User: A phenylalanine sits on a helix of the target, a hydrogenase maturation protease from Kosmotoga, with aliphatic and charged side chains around it. How does a 63-residue minibinder meet this site?

Target: MKLRKRQVLFVGLGNPLRSDDTAGLLIIDRILEFPLSENWKAVKCYQTPENYLDALSKGKHDVIVFIDTVQGIEENYRIYEKEEIRDFSFSTHSFGLASIIDFLNRKKRFEIYLVGLRPAVLSLGTTLSLEMKRIIETIVKGFERECRK

Starting binder: SKSLQLQLSEFLGERIIEIKRRGLADTPRGKILIAGSVARMRKLIRNASDPAPYRRALREALA

This is the structural model for those sequences.
């Protein structure tokens, strides 16, 4: 996934009341602290990307990076392309994201990625697991490196 | 003048109809895709200021 000099929209998904499920939203908060180039934008869509279709589909961006938790991955995180997202969008947590992606690509040909984060704790609560805190720092450092270059 | 939300609702309904037309509605994958599409369409109905066209799209998809 190469983001340098690309017109990118970062999209955070998650539930801030479900522990590690807030991670995508927190990564957006960290990206917004970067000295962002004019090429990068970020938005929080929470659990309802269908309420943000204007932000997702309109504008100068040609790359969309969704950031969300994904159950059942063995890695701490994994980067998925659109075709892979269709295959795994049958998980209950990420249910329906593939249909949003398919709809967006009918409007414009976007290059689409999902940064899937492995949650340790999804129970009701606002406290992140230590595992998720480490994943967030890894992801943020990677994006910060791409932003600077 | 259709909103993007209504366009999405109609897209999801067409997807359900296509799954049924292809005879895939009873497959495990087809059931999941239909259930997800219906769930999303119901959210769109709840959030709509004018839900009538959204309800029509869902009714036609489930007919």
């Amino acid at each position: 996934m190469k983001l340098r000099k690309r017109q990118v929209l970062f999209v955070g998904l998650g539930n801030p009341l479900r522990s590690d499920d807030t991670a995508g939203l927190l990564i957006i908060d960290r990206i917004l602290e970067f000295p962002l180039s004019e090429n990068w934008k970020a938005v929080k869509c929470y659990q309802t990307p269908e309420n943000y279709l204007d932000a997702l589909s309109k504008g100068k961006h040609d790359v969309i990076v969704f950031i969300d938790t994904v159950q059942g991955i063995e890695e701490n995180y994994r980067i998925y392309e659109k075709e892979e997202i269709r295959d795994f969008s049958f998980s209950t947590h990420s249910f329906g994201l593939a249909s949003i992606i398919d709809f967006l690509n009918r409007k414009k040909r976007f290059e689409i990625y999902l940064v899937g984060l492995r949650p340790a704790v999804l129970s009701l609560g606002t406290t992140l697991s230590l595992e998720m805190k480490r994943i967030i720092e890894t992801i943020v450092k990677g994006f910060e490196r791409e932003c600077r270059k | 003048s259709k909103s993007l939300q209504l366009q999405l609702s109609e897209f999801l309904g067409e997807r359900i109809i296509e799954i049924k037309r292809r005879g895939l509605a009873d497959t495990p994958r087809g059931k999941i895709l239909i259930a997800g599409s219906v769930a999303r369409m119901r959210k769109l109905i709840r959030n709509a200021s004018d839900p009538a066209p959204y309800r029509r799209a869902l009714r036609e998809a489930l007919a």

Reply: That phenylalanine is the target's F103, which lies with L53 and I100 in a nonpolar patch bordered by E50, D54, D102, R106 and K107. The binder lays its first helix across the patch, while its second reaches E50, F90 and F95. Every structure and outcome here comes from comparing computer predictions, and none is measured. Each trial changes the best design so far, called the template.

User: The first trial is I to N at position 32, in the binder's second helix. The isoleucine rests against the target's F90 and F95. What happens?

Reply: The change is predicted to be neutral, and the template stays. N32 keeps F90 but loses F95, while binder L8 gains target E50. The isoleucine's contact with F95 appears dispensable.

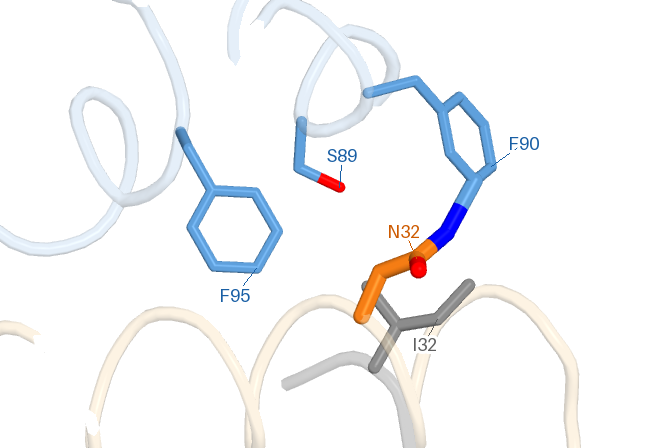
I to N at position 32 near target S89, F90 and F95, with the old side chain gray, the new one orange and target residues blue. Each close-up shows one of several predicted models, with close polar atoms joined by dashes; only those that persist from model to model count as bonds in the text.

User: Next door is L to E at position 33. The leucine has no lasting contact with the target.

Reply: This outperforms the template in silico and is carried forward. E33 has no lasting contact either, so the contacts leave the gain unexplained.

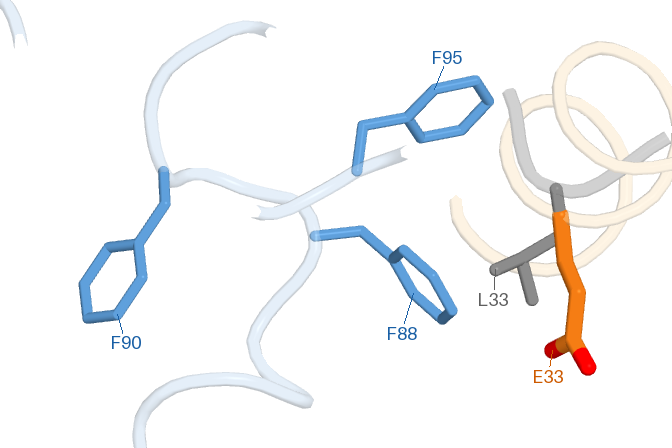
L to E at position 33, with target F88, F90 and F95.

User: What about L to V at position 8? This first-helix leucine nestles among the target's L53, I100 and F103.

Reply: The change is predicted to destabilize the complex greatly and is dropped. No reliable binding arrangement emerges. Valine is shorter and branches next to the backbone, so it probably reaches the patch poorly and suits the helix less.

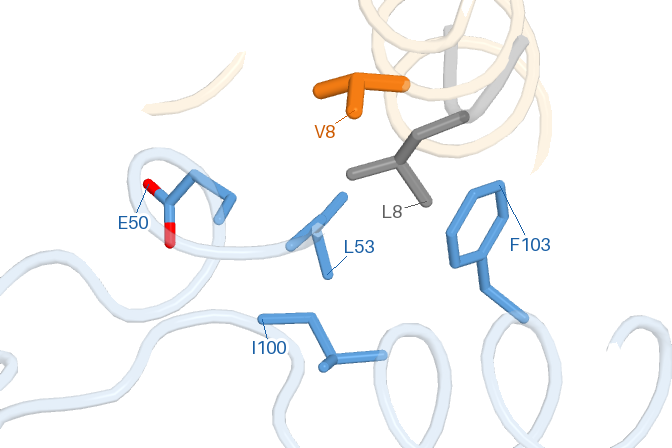
L to V at position 8, with target E50, L53, I100 and F103.

User: In the second helix, R to H at position 29 replaces an arginine that forms a salt bridge with target D87.

Reply: The two designs are about level by the score, so arginine stays. H29 hydrogen-bonds to D87, and binder R15 adds a hydrogen bond to target S99. A full charge pair seems unnecessary here.

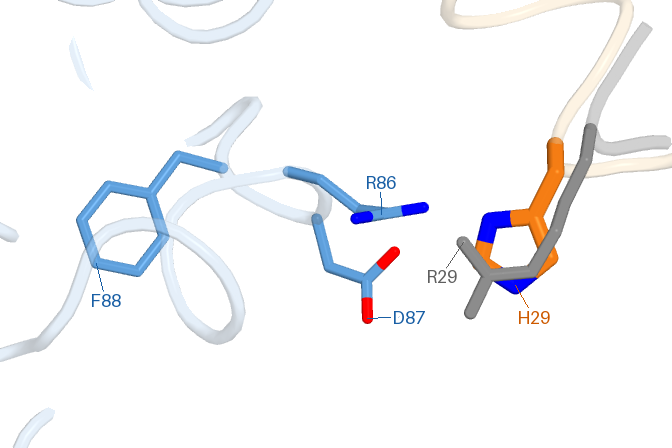
R to H at position 29, beside target R86, D87 and F88.

User: How does L to K at position 4 fare? The leucine, early in the first helix, lies against target L53 and D54.

Reply: The modelled interaction gets weaker, and leucine is retained. The binder sits differently, with K4 only grazing D54. Lysine could in principle pair with that aspartate, but losing the nonpolar contact with L53 likely matters more.

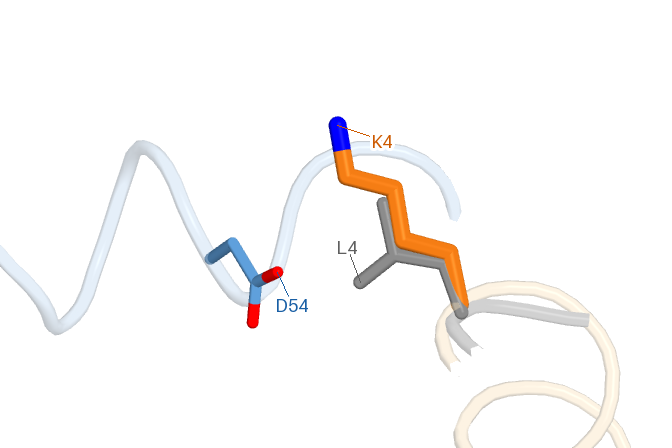
L to K at position 4 near target D54, with the old binder overlaid on the new pose.

User: Then comes F to S at position 11, where the first-helix ring touches the target's D102, F103 and R106.

Reply: It underperforms badly in silico and is discarded. The prediction cannot place the binder with confidence. A small, polar serine presumably cannot replace the broad surface that the ring offers F103 and its neighbours.

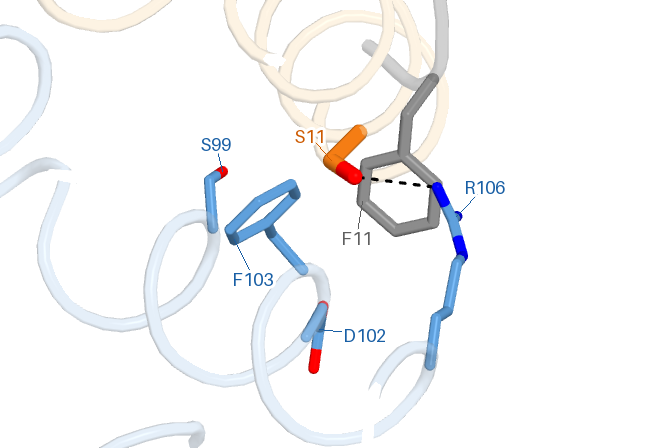
F to S at position 11, with target S99, D102, F103 and R106.

User: And Q to F at position 5? This first-helix glutamine touches target L53 and hydrogen-bonds to the backbone of E50.

Reply: The variant is inferior by the score, so the template holds. F5 lies against E50, N51 and L53 but cannot make the hydrogen bond. A purely nonpolar ring may be a poor match for this partly polar edge.

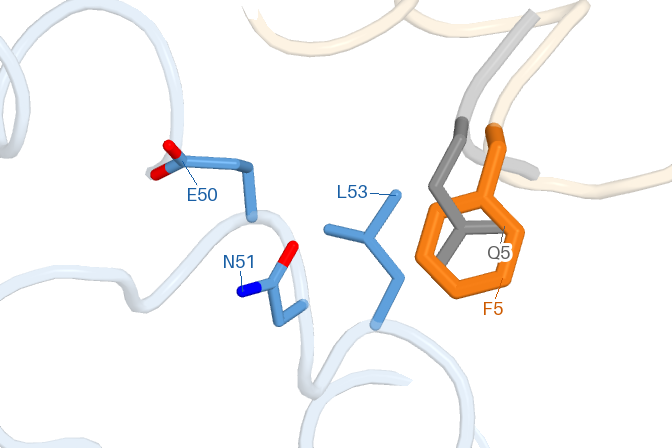
Q to F at position 5, beside target E50, N51 and L53.

User: Back among target L53, I100 and F103, what does L to A at position 8 do?

Reply: It is predicted to be deleterious and is not kept. A8 reaches only F103, and binder Q5 loses L53. Binder L12 and S37 find target S99, and A35 finds F95, apparently without making up for the missing bulk. Alanine costs less than valine did, perhaps because it suits a helix better.

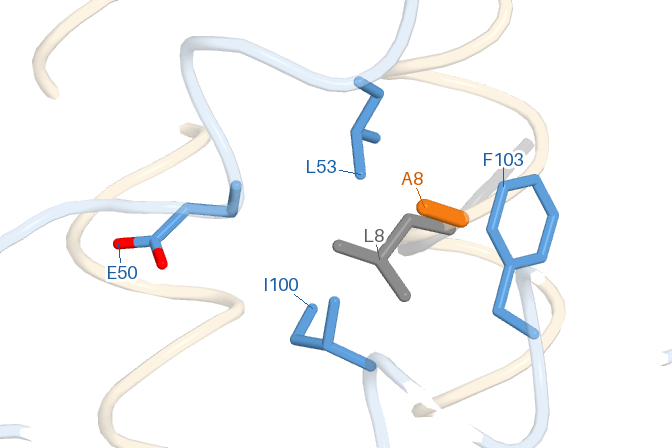
L to A at position 8, with target E50, L53, I100 and F103.

User: L to Y at position 4 puts a ring where leucine meets target L53 and D54. What follows?

Reply: This is predicted to destabilize the complex, so leucine remains. Y4 keeps both partners and extends to K58 and K107, but binder Q5 loses L53 and binder L8 loses I100. The larger side chain may gain at the rim while loosening the centre.

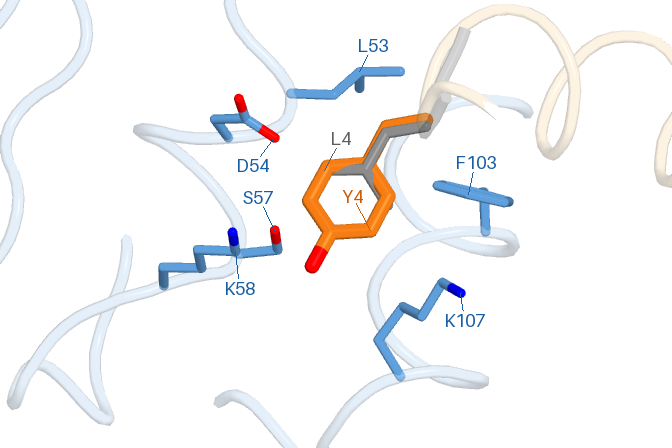
L to Y at position 4, with target L53, D54, K58 and K107 among the residues shown.

User: Next is Q to L at position 7, in the first helix. The glutamine leans on target F103 and hydrogen-bonds to K107.

Reply: The modelled interaction gets much weaker, and the change is abandoned. The complex has no dependable predicted arrangement. Leucine could cover an aromatic ring but cannot accept a hydrogen bond from lysine, which suggests that glutamine's amide matters.

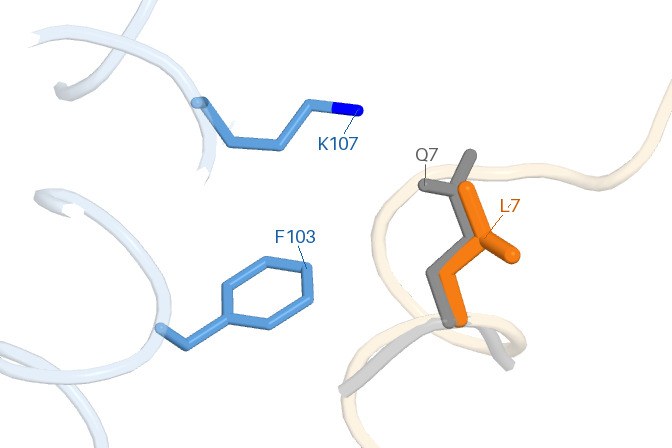
Q to L at position 7, beside target F103 and K107.

User: What of L to F at position 4, again replacing the leucine against target L53 and D54?

Reply: Phenylalanine underperforms in silico and is set aside. The binder's placement is too uncertain to read contacts from. Taken with lysine and tyrosine, this suggests a preference for a medium-sized aliphatic side chain.

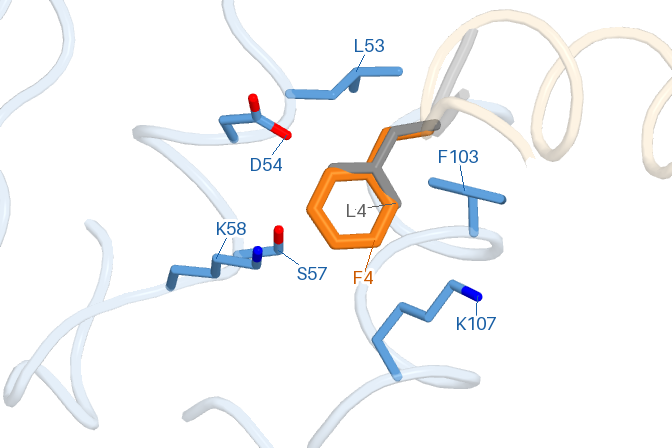
L to F at position 4, with target L53, D54, F103 and K107 among the residues shown.

User: R to Q at position 29 takes the charge off the partner of target D87. How does that compare?

Reply: The modelled interaction is essentially unchanged, as is the template. Q29 makes no persistent target contact. As with histidine, the salt bridge seems to add little, perhaps because it is exposed to water.

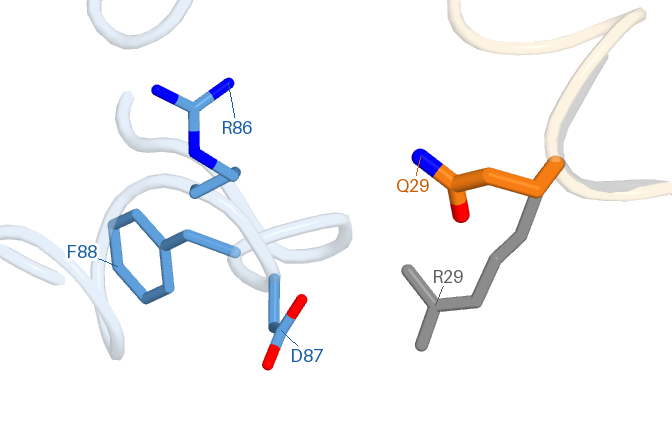
R to Q at position 29, beside target R86, D87 and F88.

User: Now L to Y at position 8, where the leucine contacts target L53, I100 and F103.

Reply: This is predicted to stabilize the complex greatly, and it becomes the template. Y8 keeps those partners and also reaches E50 and S99. Binder E33 now touches target F95, while Q5 loses L53 and R40 no longer lies against E50 and I100, though its salt bridge remains. The ring probably fills space that leucine leaves open, with a hydroxyl suited to the polar border.

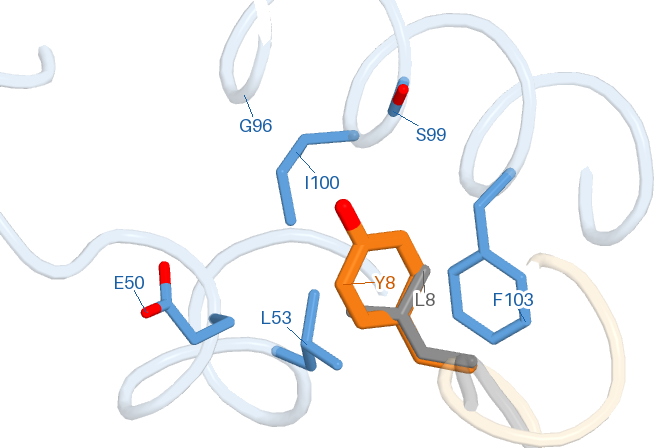
L to Y at position 8, with target E50, L53, G96, S99, I100 and F103.

User: R to M at position 40 alters the second-helix residue that forms that salt bridge with target E50. What is the effect?

Reply: Methionine is superior by the score and joins the template. M40 rests against E50 with no charge pairing. A flexible, uncharged side chain may fit better alongside Y8. In this design binder K43 forms a salt bridge with E50, so the glutamate still has a partner.

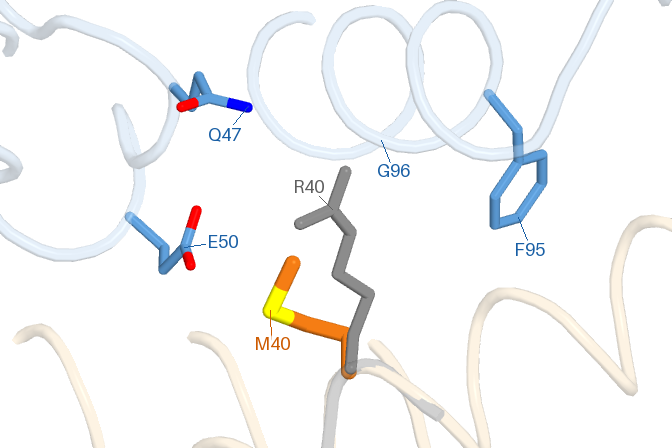
R to M at position 40, with target Q47, E50, F95 and G96.

User: How about Y to V at position 8? In the current template, the tyrosine touches target E50, L53, S99, I100 and F103, and hydrogen-bonds to S99.

Reply: The change is predicted to be strongly deleterious, and tyrosine stays. V8 retains only L53 and F103. Binder M40 picks up target G96 and I100, and L44 picks up E50, but these evidently cannot stand in for the ring and its hydrogen bond.

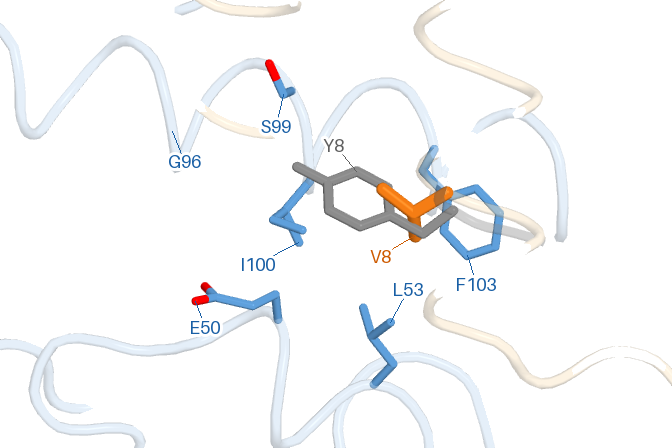
Y to V at position 8, with target E50, L53, G96, S99, I100 and F103.

User: F to K at position 11 puts a lysine where the ring meets target D102, F103 and R106.

Reply: That is far inferior by the score and goes no further. K11 touches the same residues but brings its positive charge close to R106. The binder's E14 and R15 lose their salt bridges to R106 and D102, and Y8 loses its hydrogen bond to S99, despite new contacts from L4, L12 and R15. Since serine also fares badly, the missing ring is the likely common cause, with repulsion adding to it here.

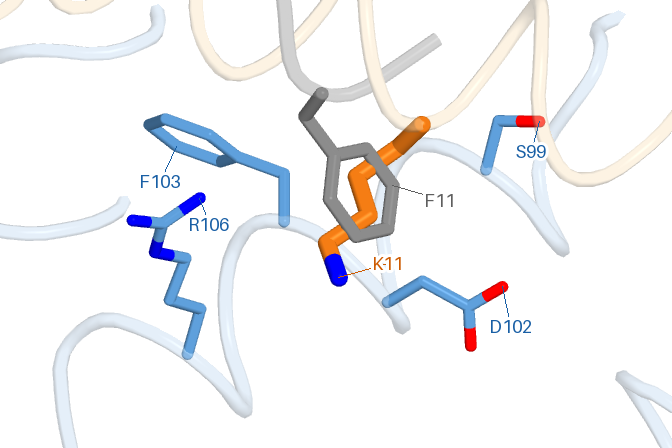
F to K at position 11, with target S99, D102, F103 and R106.

User: What does Q to R at position 5 do? In this template, the glutamine simply rests against target L53.

Reply: It is predicted to be neutral, so glutamine is kept. R5 only brushes E50, N51 and L53. A long polar side chain can probably turn toward water here at little cost.

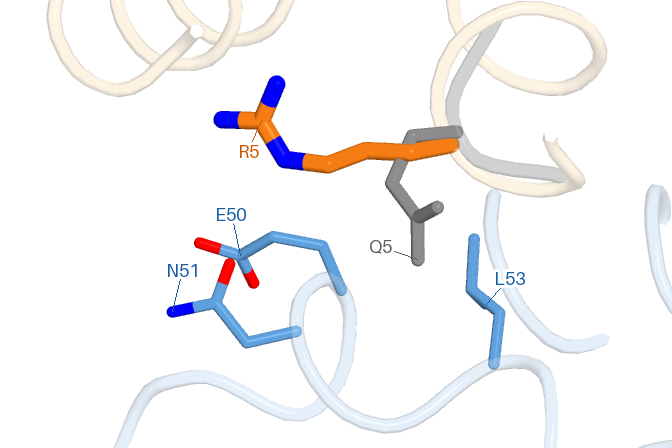
Q to R at position 5, beside target E50, N51 and L53.

User: And Q to Y at position 5, replacing the same contact with target L53?

Reply: It performs about as well as the template in silico and is not adopted. Y5 lies against N51 and L53 and hydrogen-bonds to their backbone, and binder N47 bonds to N51. Meanwhile Y8 loses E50 and E33 loses F95, so gains and losses may cancel. The hydroxyl could explain why tyrosine is tolerated where phenylalanine is not, although their templates differ.

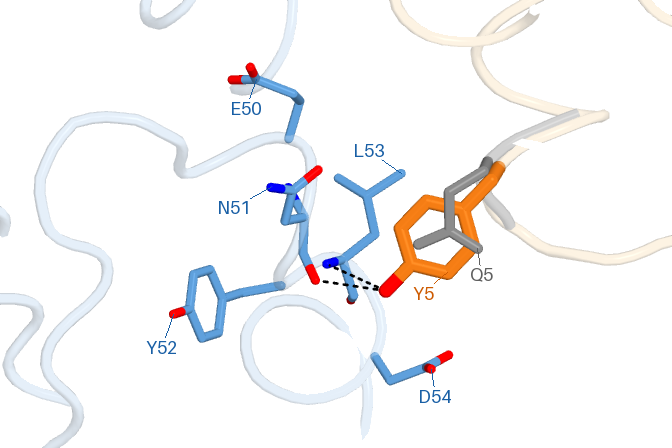
Q to Y at position 5, with target E50, N51, Y52, L53 and D54.

User: Y to A at position 8 leaves a methyl group where tyrosine spans target E50, L53, S99, I100 and F103. What is predicted?

Reply: The modelled interaction becomes far weaker, and the template stands. A8 touches only F103, and binder E33 loses F95. Binder L12 gains target S99, while R15 lies against D102 but nears the like-charged R86. Once again, a small side chain seems to leave the patch underfilled.

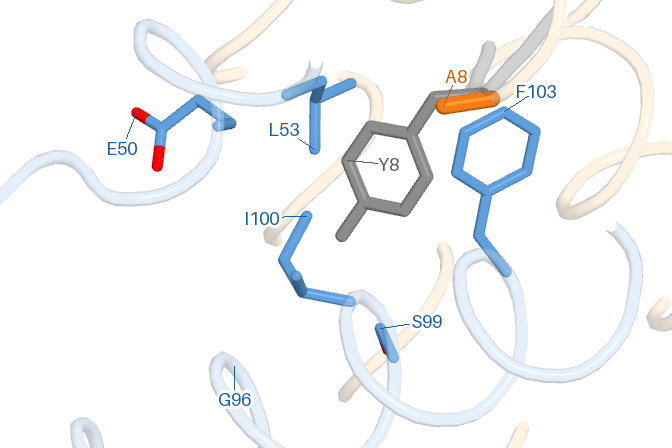
Y to A at position 8, with target E50, L53, G96, S99, I100 and F103.

User: Which design is best overall?

Reply: It combines L to E at position 33, L to Y at position 8 and R to M at position 40. It is far superior to the starting binder by the score, and its interface is predicted with confidence.

Final binder: SKSLQLQYSEFLGERIIEIKRRGLADTPRGKIEIAGSVAMMRKLIRNASDPAPYRRALREALA

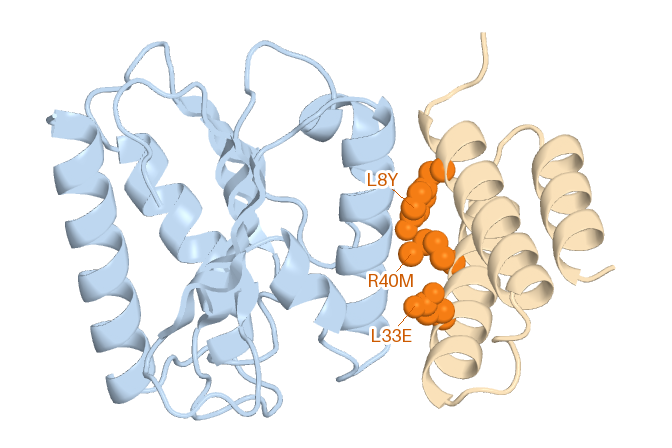
The whole final complex, with the target pale blue, the binder pale orange and side chains that differ from the start as orange spheres.

User: So what does this target want from a binder?

Reply: The predictions favor a helix that covers the target's L53, I100 and F103, with binder positions 4, 7, 8 and 11 carrying the interface. Position 8 does best with tyrosine, which fills the patch and hydrogen-bonds to S99. Position 11 favors phenylalanine against F103 and R106, position 7 glutamine's amide beside K107, and position 4 leucine against L53. Binder E14, R15 and K43 pair with target R106, D102 and E50 around the rim, though no trial changes them.

On the second helix, the predictions prefer methionine to arginine at position 40 and, for unclear reasons, glutamate to leucine at 33. Positions 29 and 32 tolerate the polar replacements tried, and position 5 accepts side chains that can hydrogen-bond. The predictions argue against small residues at 8, serine or lysine at 11, leucine at 7, phenylalanine at 5, and lysine or aromatic rings at 4.